Side-chain swaps in an antibody Fv against aspartate 1-decarboxylase

This site on aspartate 1-decarboxylase asks a binder to cover hydrophobic side chains interspersed with charged ones and with polar backbone, across a strand, its flanking loops and a nearby helix. All structures and outcomes here reflect a prediction model's assessment of the interface, and none came from an experiment.

Target sequence: MTFEMLYSKIHRATVSDANLNYVGSITIDEDLMKAANLRVGQKVDIVNINNGERFQTYIIKGKAGSKDMCLNGAAARKVEIGDKIIVIAYATFSEAELENYKPTVVLVDDKNNIELITHELEGGKYV

Starting Fv: VH: QVQLVQSGAEVKKPGASVKVSCKAFGYTFTDYNIHWVRQAPGQGLEWVGWIYNKQGFTNYAQKFQGRVTMTRDTSISTAYMELSRLRSDDTAVYYCARGDERHRPLDIWGQGTMVTVSS VL: DIQMTQSPSSVSASVGDRVTIACRASESIRKYLNWYQQRPGKAPQLLIYAASNLHSGVPSRFSGSGSGTDFTLTINSLQPEDFATYYCQQSGRTPYTFGGGTKLEIK

Predicted complex (target, then binder):
Amino acid sequence: MTFEMLYSKIHRATVSDANLNYVGSITIDEDLMKAANLRVGQKVDIVNINNGERFQTYIIKGKAGSKDMCLNGAAARKVEIGDKIIVIAYATFSEAELENYKPTVVLVDDKNNIELITHELEGGKYV
Amino acid sequence: QVQLVQSGAEVKKPGASVKVSCKAFGYTFTDYNIHWVRQAPGQGLEWVGWIYNKQGFTNYAQKFQGRVTMTRDTSISTAYMELSRLRSDDTAVYYCARGDERHRPLDIWGQGTMVTVSS
Amino acid sequence: DIQMTQSPSSVSASVGDRVTIACRASESIRKYLNWYQQRPGKAPQLLIYAASNLHSGVPSRFSGSGSGTDFTLTINSLQPEDFATYYCQQSGRTPYTFGGGTKLEIK
């Protein structure tokens, strides 16, 4: 039996750019990709906190240290620069793989600097 | 037993650099962060920054940005803090502490390293 | 940066007394408030994490409460070994700032 589970997420990242004239994708700073165990070409869900849009795209590598969170092509129509988004990766796990499984959650600040890398799913209020 | 053991006291002149080590025992080093906290004589505690041991990502307090470098060597379970362009107000005990990611406390502390900056 | 205001700066009390120390954050830190005890010449030790949870091995006379911006540490039935300085620390957002400390003196 297999389950689709949260694999990793980047929580409340700030959109740094939006480019209609590029192939549909999301460009993510390589450091953020490494922190979240994300790969070039990987499918991700994007949730836009500011407007409620939820859509899928794939990752293109951004320059390490750039803090890039850039939506390209048709995805650019779903965001504005400065919007807060959640980048979510799911993966399929067998029951055996789940016994020691923990997701990766990357919390970032308003400038997309890494605040915390955690492997615990923790509920909480935003006030 | 879980513990953090720091390098010995240092005496430095203004303008020099210091590198303090923090060796971890009794737990999986890469599962945690190491934080650095300093305390000037007779003063309170001041957070310097953290390093994520697994991947080497860092976060520094703005006050130290540009002067502090935190590194680690996962093969010997050791974290390092280097502070450059020392000045007399950098005189302090420098602690390393383990960061528990779940609730974010500093649950294990090293014994501290006195760094004295004097002309 | 989130400022942590701790009060009082010092307190003098007798063995057996109940002591309360307050800590206020300049903005909401939800439950991410930790308390540390530091004895003279020693490294700090964790007492309370996430506002109200006792760290392993900490006596039950210590308790913490609060959320958001206002937090308290309470020591019931003060003991001679509780002579120390107490610090709160927020861990909700970097830099993980500390309160100014409360020096507890036993009469």

Numbering is sequential along each chain. H: and L: mark the binder's heavy and light chains, and unprefixed residues belong to the target. Each mutant was made from and compared with the reference, the best design up to that point.

H:Tyr52Met + H:Glu101Leu + H:Arg102His was predicted to be very harmful. In the starting design, H:Tyr52 in CDR-H2 lay against Ile117 and hydrogen-bonded to His119, while in CDR-H3, H:Glu101 bonded to the His119 backbone and H:Arg102 rested on Glu120. The mutant could not be placed reliably, so the loss of polar partners for this loop is only a possible cause.

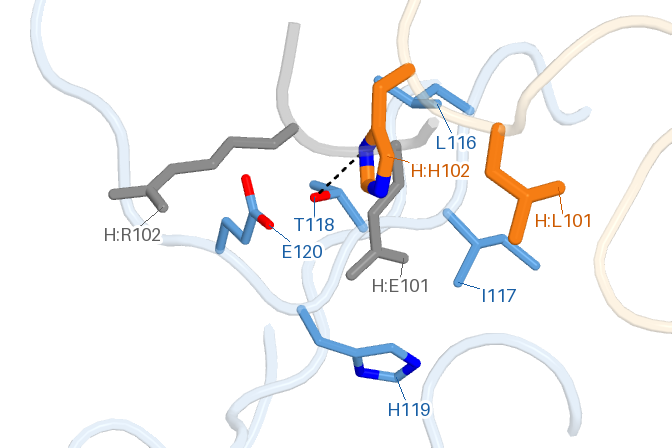
H:Glu101Leu + H:Arg102His near Thr118, His119 and Glu120, with old side chains gray, new ones orange and target residues blue. Only one of the repeated predictions is pictured each time, with dashes for its possible hydrogen bonds; the text follows the consensus of the predictions, so the two can differ.

H:Arg104Tyr + L:Ser28Ile + L:Thr94Asn was expected to be a far weaker binder. H:Arg104 had contacted Leu116, L:Ser28 had grazed Val127, and L:Thr94 in CDR-L3 had held Glu115 through backbone and side-chain hydrogen bonds. Disturbing that grip may have mattered, but no dependable pose emerged to show it.

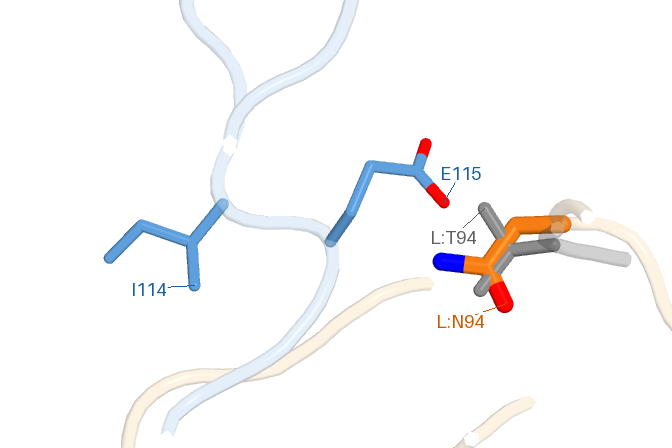
L:Thr94Asn beside Ile114 and Glu115.

H:Glu101Asp + H:Pro105Ala + L:Arg93Lys was predicted to improve binding and became the reference. The shorter H:Asp101 stayed on Thr118 and, although it lacked the His119 backbone bond, no longer put negative charge close to Glu120. Reduced repulsion is a plausible but unisolated explanation. H:Ala105 remained clear of the target, and L:Lys93 only brushed Glu115, as arginine had.

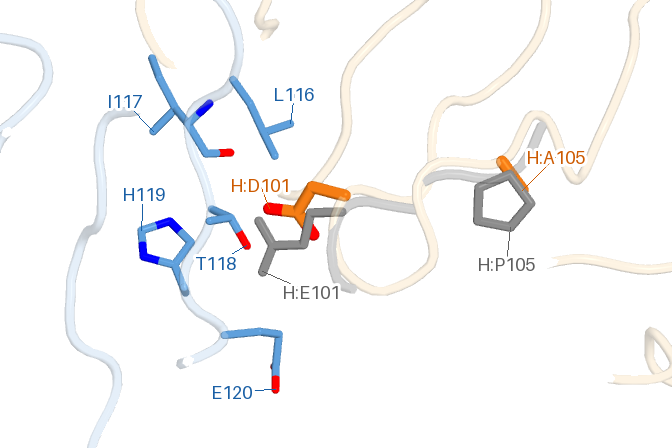
H:Glu101Asp + H:Pro105Ala with Thr118, His119 and Glu120.

H:Arg102Lys + L:Arg30Tyr + L:Lys93Arg was predicted to be advantageous and was carried forward. In CDR-L1, L:Tyr30 exchanged arginine's bond to the Lys125 backbone for packing against Gly124 and Lys125, and L:Tyr32 gained contact with Val127. A neutral ring may suit this lysine-bearing loop better than another positive charge. H:Lys102 kept the Glu120 contact, while the restored L:Arg93 stayed peripheral.

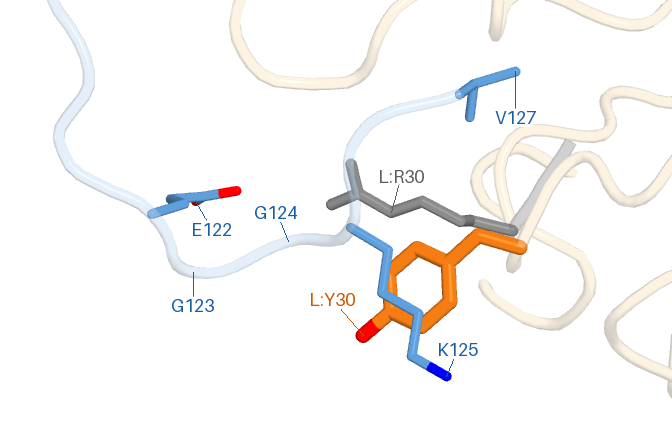
L:Arg30Tyr beside Gly124, Lys125 and Val127.

The pair H:Trp50Glu + H:Asp101Ser was predicted to bind much worse. H:Trp50 in CDR-H2 had covered Ile114 and Glu115 and bonded to the Glu115 backbone, whereas glutamate hardly reached that acidic residue. H:Asp101, which in the new reference bonded to Thr118 and the His119 backbone, gave way to a serine bonded to the Ile117 backbone. Both the missing ring and the shifted bonding probably contributed.

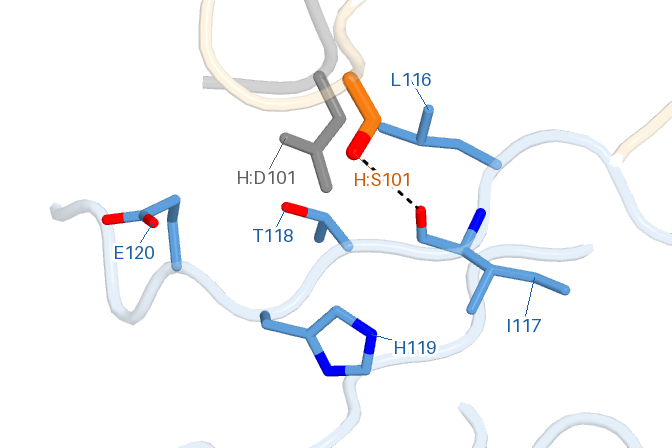
H:Asp101Ser near Ile117, Thr118 and His119.

H:Phe57Leu + L:Ser28Arg + L:Arg93Gly was predicted to impair binding. H:Phe57 in CDR-H2 had bridged the helix residues Asp31 and Ala35 to Ile114. Leucine retained the helix but missed Ile114, suggesting that the span needs a ring. The light-chain positions made marginal contact at most, and hydrogen bonds to His119 disappeared elsewhere.

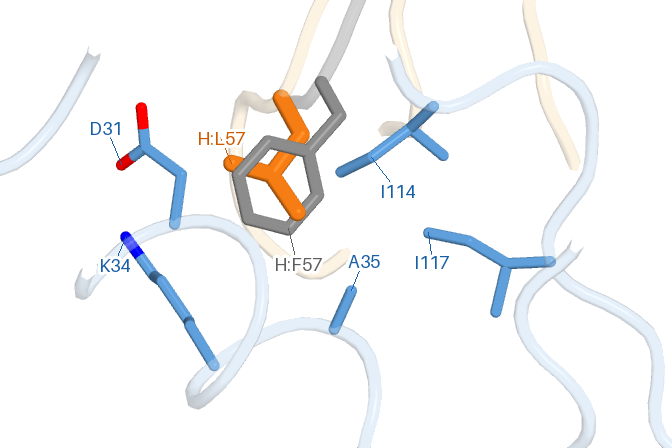
H:Phe57Leu among Asp31, Lys34, Ala35 and Ile114.

In CDR-L3, L:Gly92Tyr + L:Tyr96Asp was predicted to be damaging. The original residues had only skimmed Val127 and Glu115, respectively, and neither replacement formed a firm contact. L:Tyr30 also came away from Gly124 and Lys125, so the cost may have been indirect.

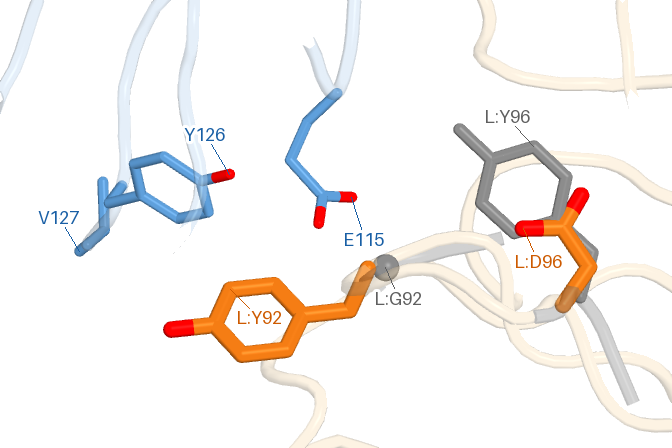
L:Gly92Tyr + L:Tyr96Asp with Glu115, Tyr126 and Val127.

H:Trp50Tyr + H:Phe57Tyr + H:Asp101Asn was expected to give a much weaker binder. H:Tyr50 preserved the Glu115 backbone bond without tryptophan's packing, and H:Tyr57 bonded to the Ile114 backbone but left the helix. H:Asn101 moved from Thr118 to Leu116 and Ile117. Hydrogen bonds apparently did not compensate for the lost packing, even with chemically conservative swaps.

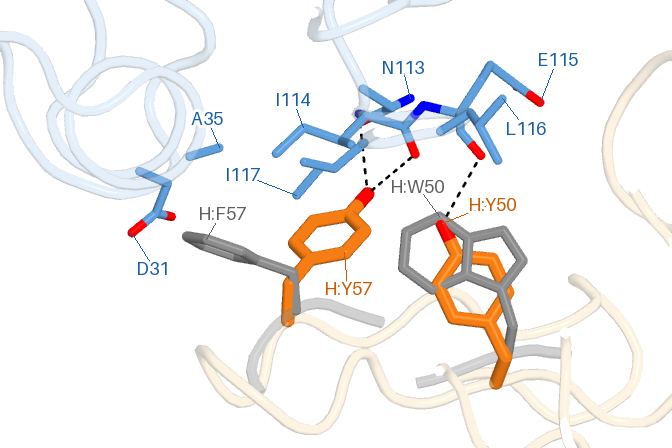
H:Trp50Tyr + H:Phe57Tyr near Asp31, Ala35, Ile114 and Glu115.

With H:Phe57Ile + L:Tyr30Lys + L:Tyr32Asp, binding was predicted to be far worse. H:Ile57 reached only Ala35, and the charged CDR-L1 residues gave up Gly124, Lys125 and Val127. Removing rings thus thinned the contacts of both chains, although their shares of the cost could not be separated.

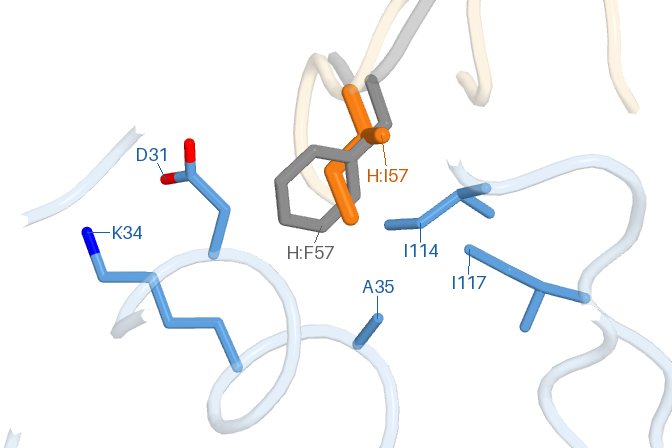
H:Phe57Ile with Asp31, Ala35 and Ile114.

H:Trp50Val + H:Gln55Val + H:Asn59Leu was predicted to be severely damaging. These CDR-H2 residues had bonded to the backbones of Glu115, Lys34 and Ile114, respectively. Aliphatic side chains cannot make such bonds, a likely liability, though the mutant's position on the target was too uncertain to confirm this.

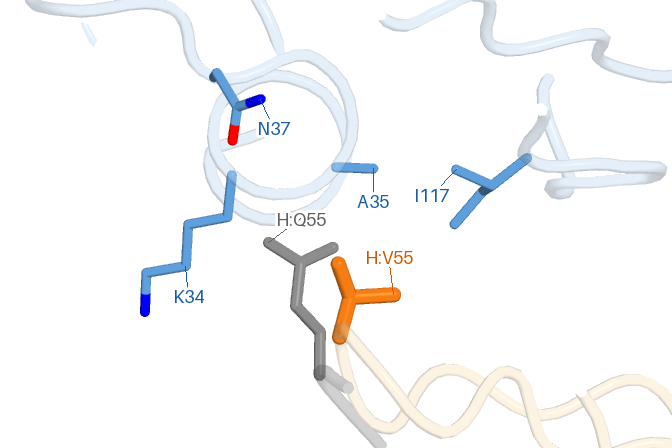
H:Gln55Val near Lys34, Ala35 and Asn37, with the mutant laid onto the reference pose.

L:Ser28Gly + L:Tyr30Phe + L:Arg93Trp was predicted to be harmful. L:Phe30 kept Lys125 but lost Gly124, and L:Gly28 still grazed Val127. L:Trp93 spread over Asp109, Glu115, Tyr126 and Val127 and bonded to the Val127 backbone. These broader contacts do not explain the result; the missing tyrosine hydroxyl or a more flexible CDR-L1 may have outweighed them.

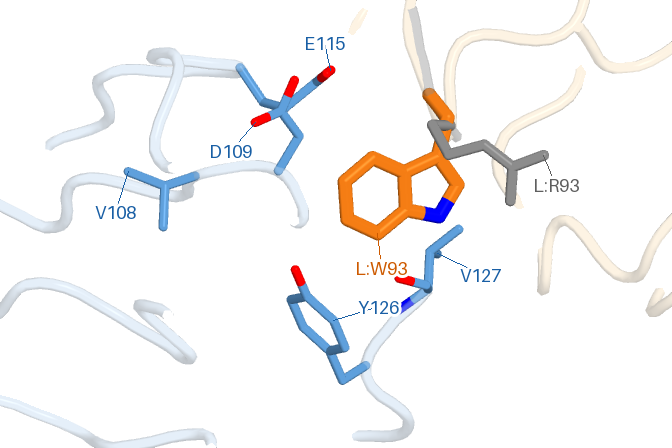
L:Arg93Trp among Asp109, Glu115, Tyr126 and Val127.

H:Asp101Trp + L:Ile29Trp was predicted to impair binding greatly. H:Trp101 left Thr118 for Leu116 and Ile117, and L:Trp29 settled on Val127. Meanwhile H:Trp50 lost its hold on Glu115, suggesting that the added bulk displaced existing contacts.

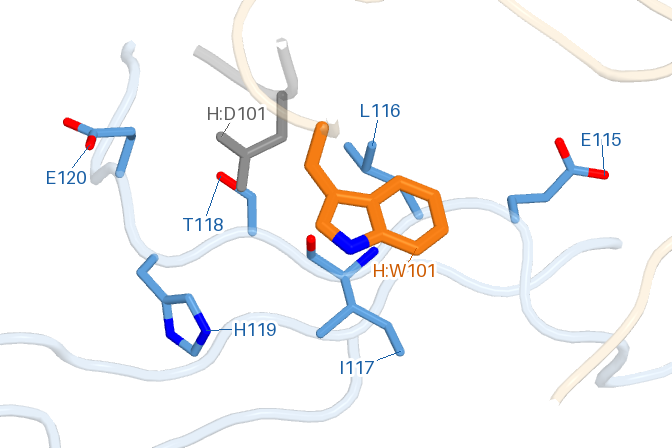
H:Asp101Trp beside Leu116, Ile117 and Thr118.

The mutant H:Gly99Phe + H:Asp101Glu + L:Tyr30Arg was predicted to bind worse. H:Phe99 in CDR-H3 gained contact with Leu116, but H:Glu101 again brought its charge near Glu120. L:Arg30 found no stable partner, and L:Tyr32 lost Val127. The reversions were consistent with the earlier interpretation of both positions, leaving the phenylalanine's own effect unresolved.

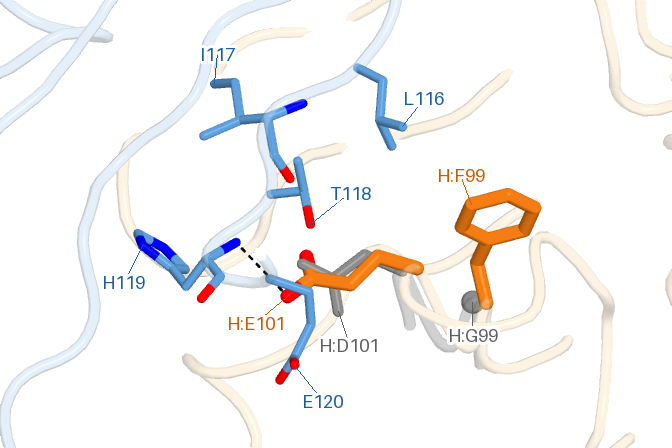
H:Gly99Phe + H:Asp101Glu with Leu116, Thr118 and Glu120.

H:Asn33Phe + H:Gly99Phe was predicted to be helpful and became the reference. Neither original residue had engaged the target steadily. H:Phe33 in CDR-H1 now covered Leu116 and Ile117, while H:Phe99 lightly touched Leu116. Burying this hydrophobic stretch of strand may have outweighed the loss of heavy-chain hydrogen bonds to Glu115 and His119, although neither swap was tested alone.

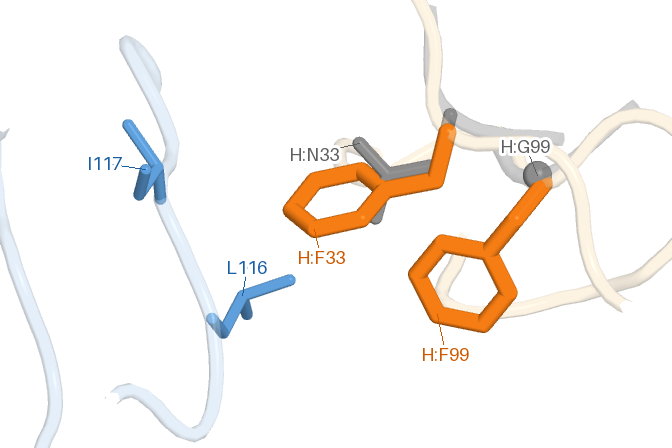
H:Asn33Phe + H:Gly99Phe beside Leu116 and Ile117.

H:Gln55Tyr + H:Asn59Tyr + L:Arg93Met was expected to be a weaker binder. H:Tyr55 kept the Lys34 backbone bond and added packing there, and L:Met93 rested on Val127. However, H:Tyr59 lost the Ile114 backbone bond and H:Trp50 slipped off Glu115, which probably cost more than the additions returned.

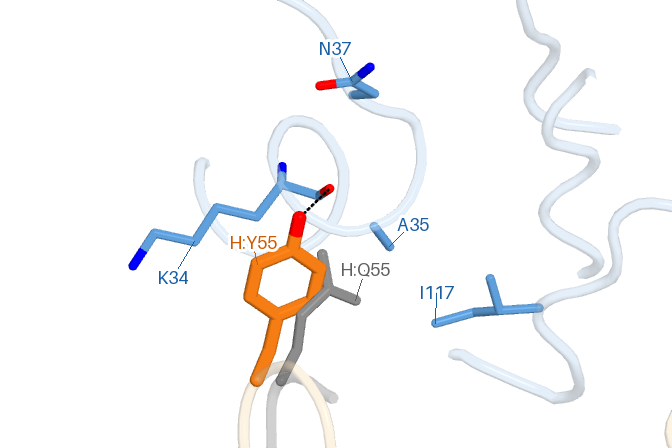
H:Gln55Tyr near Lys34, Ala35 and Asn37.

For H:Asp101Tyr + H:Arg104Ile, the prediction was impaired binding. H:Tyr101 lay against Thr118 and His119 without aspartate's hydrogen bond to Thr118, and H:Ile104 remained marginal. H:Asn59 also lost its Ile114 bond and L:Tyr30 its Gly124 contact, suggesting a disturbance beyond CDR-H3.

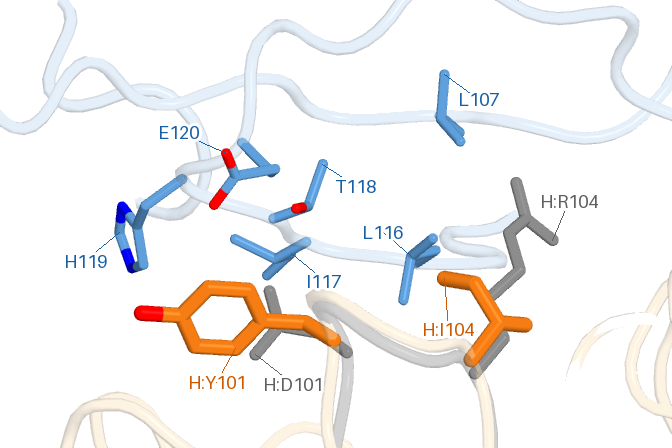
H:Asp101Tyr + H:Arg104Ile with Leu107, Leu116, Thr118 and His119.

The best design overall carried H:Asn33Phe + H:Gly99Phe + H:Glu101Asp + H:Arg102Lys + H:Pro105Ala + L:Arg30Tyr. It was predicted to bind far better than the starting Fv, with a confidently modelled interface.

Final Fv: VH: QVQLVQSGAEVKKPGASVKVSCKAFGYTFTDYFIHWVRQAPGQGLEWVGWIYNKQGFTNYAQKFQGRVTMTRDTSISTAYMELSRLRSDDTAVYYCARFDDKHRALDIWGQGTMVTVSS VL: DIQMTQSPSSVSASVGDRVTIACRASESIYKYLNWYQQRPGKAPQLLIYAASNLHSGVPSRFSGSGSGTDFTLTINSLQPEDFATYYCQQSGRTPYTFGGGTKLEIK

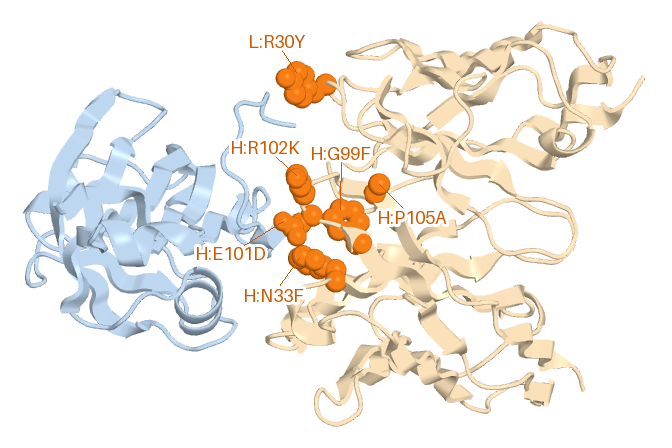
The final complex, with the target pale blue, the binder pale orange and side chains that differ from the start as orange spheres.

The predictions favor aromatic cover of the target from Ile114 to Ile117, supplied by H:Phe33, H:Trp50 and H:Tyr52, with H:Phe57 bridging to the helix. Around these rings they favor polar side chains that can hydrogen-bond: H:Gln55 and H:Asn59 to the Lys34 and Ile114 backbones, and L:Thr94 to Glu115. Farther along, they favor the short acid H:Asp101 at Thr118, a basic residue such as H:Lys102 at Glu120, and L:Tyr30 and L:Tyr32 along the loop from Gly124 to Val127.

Because the swaps came in groups, these preferences are inferences. The predictions argue against replacing H:Trp50 or H:Phe57, even with another ring, extending an acid toward Glu120, putting bulk in place of H:Asp101, or exchanging the CDR-L1 tyrosines for charged residues. Extra contact alone was not enough: designs that added it around Lys34 or Val127 while giving up existing contacts were often predicted to bind worse.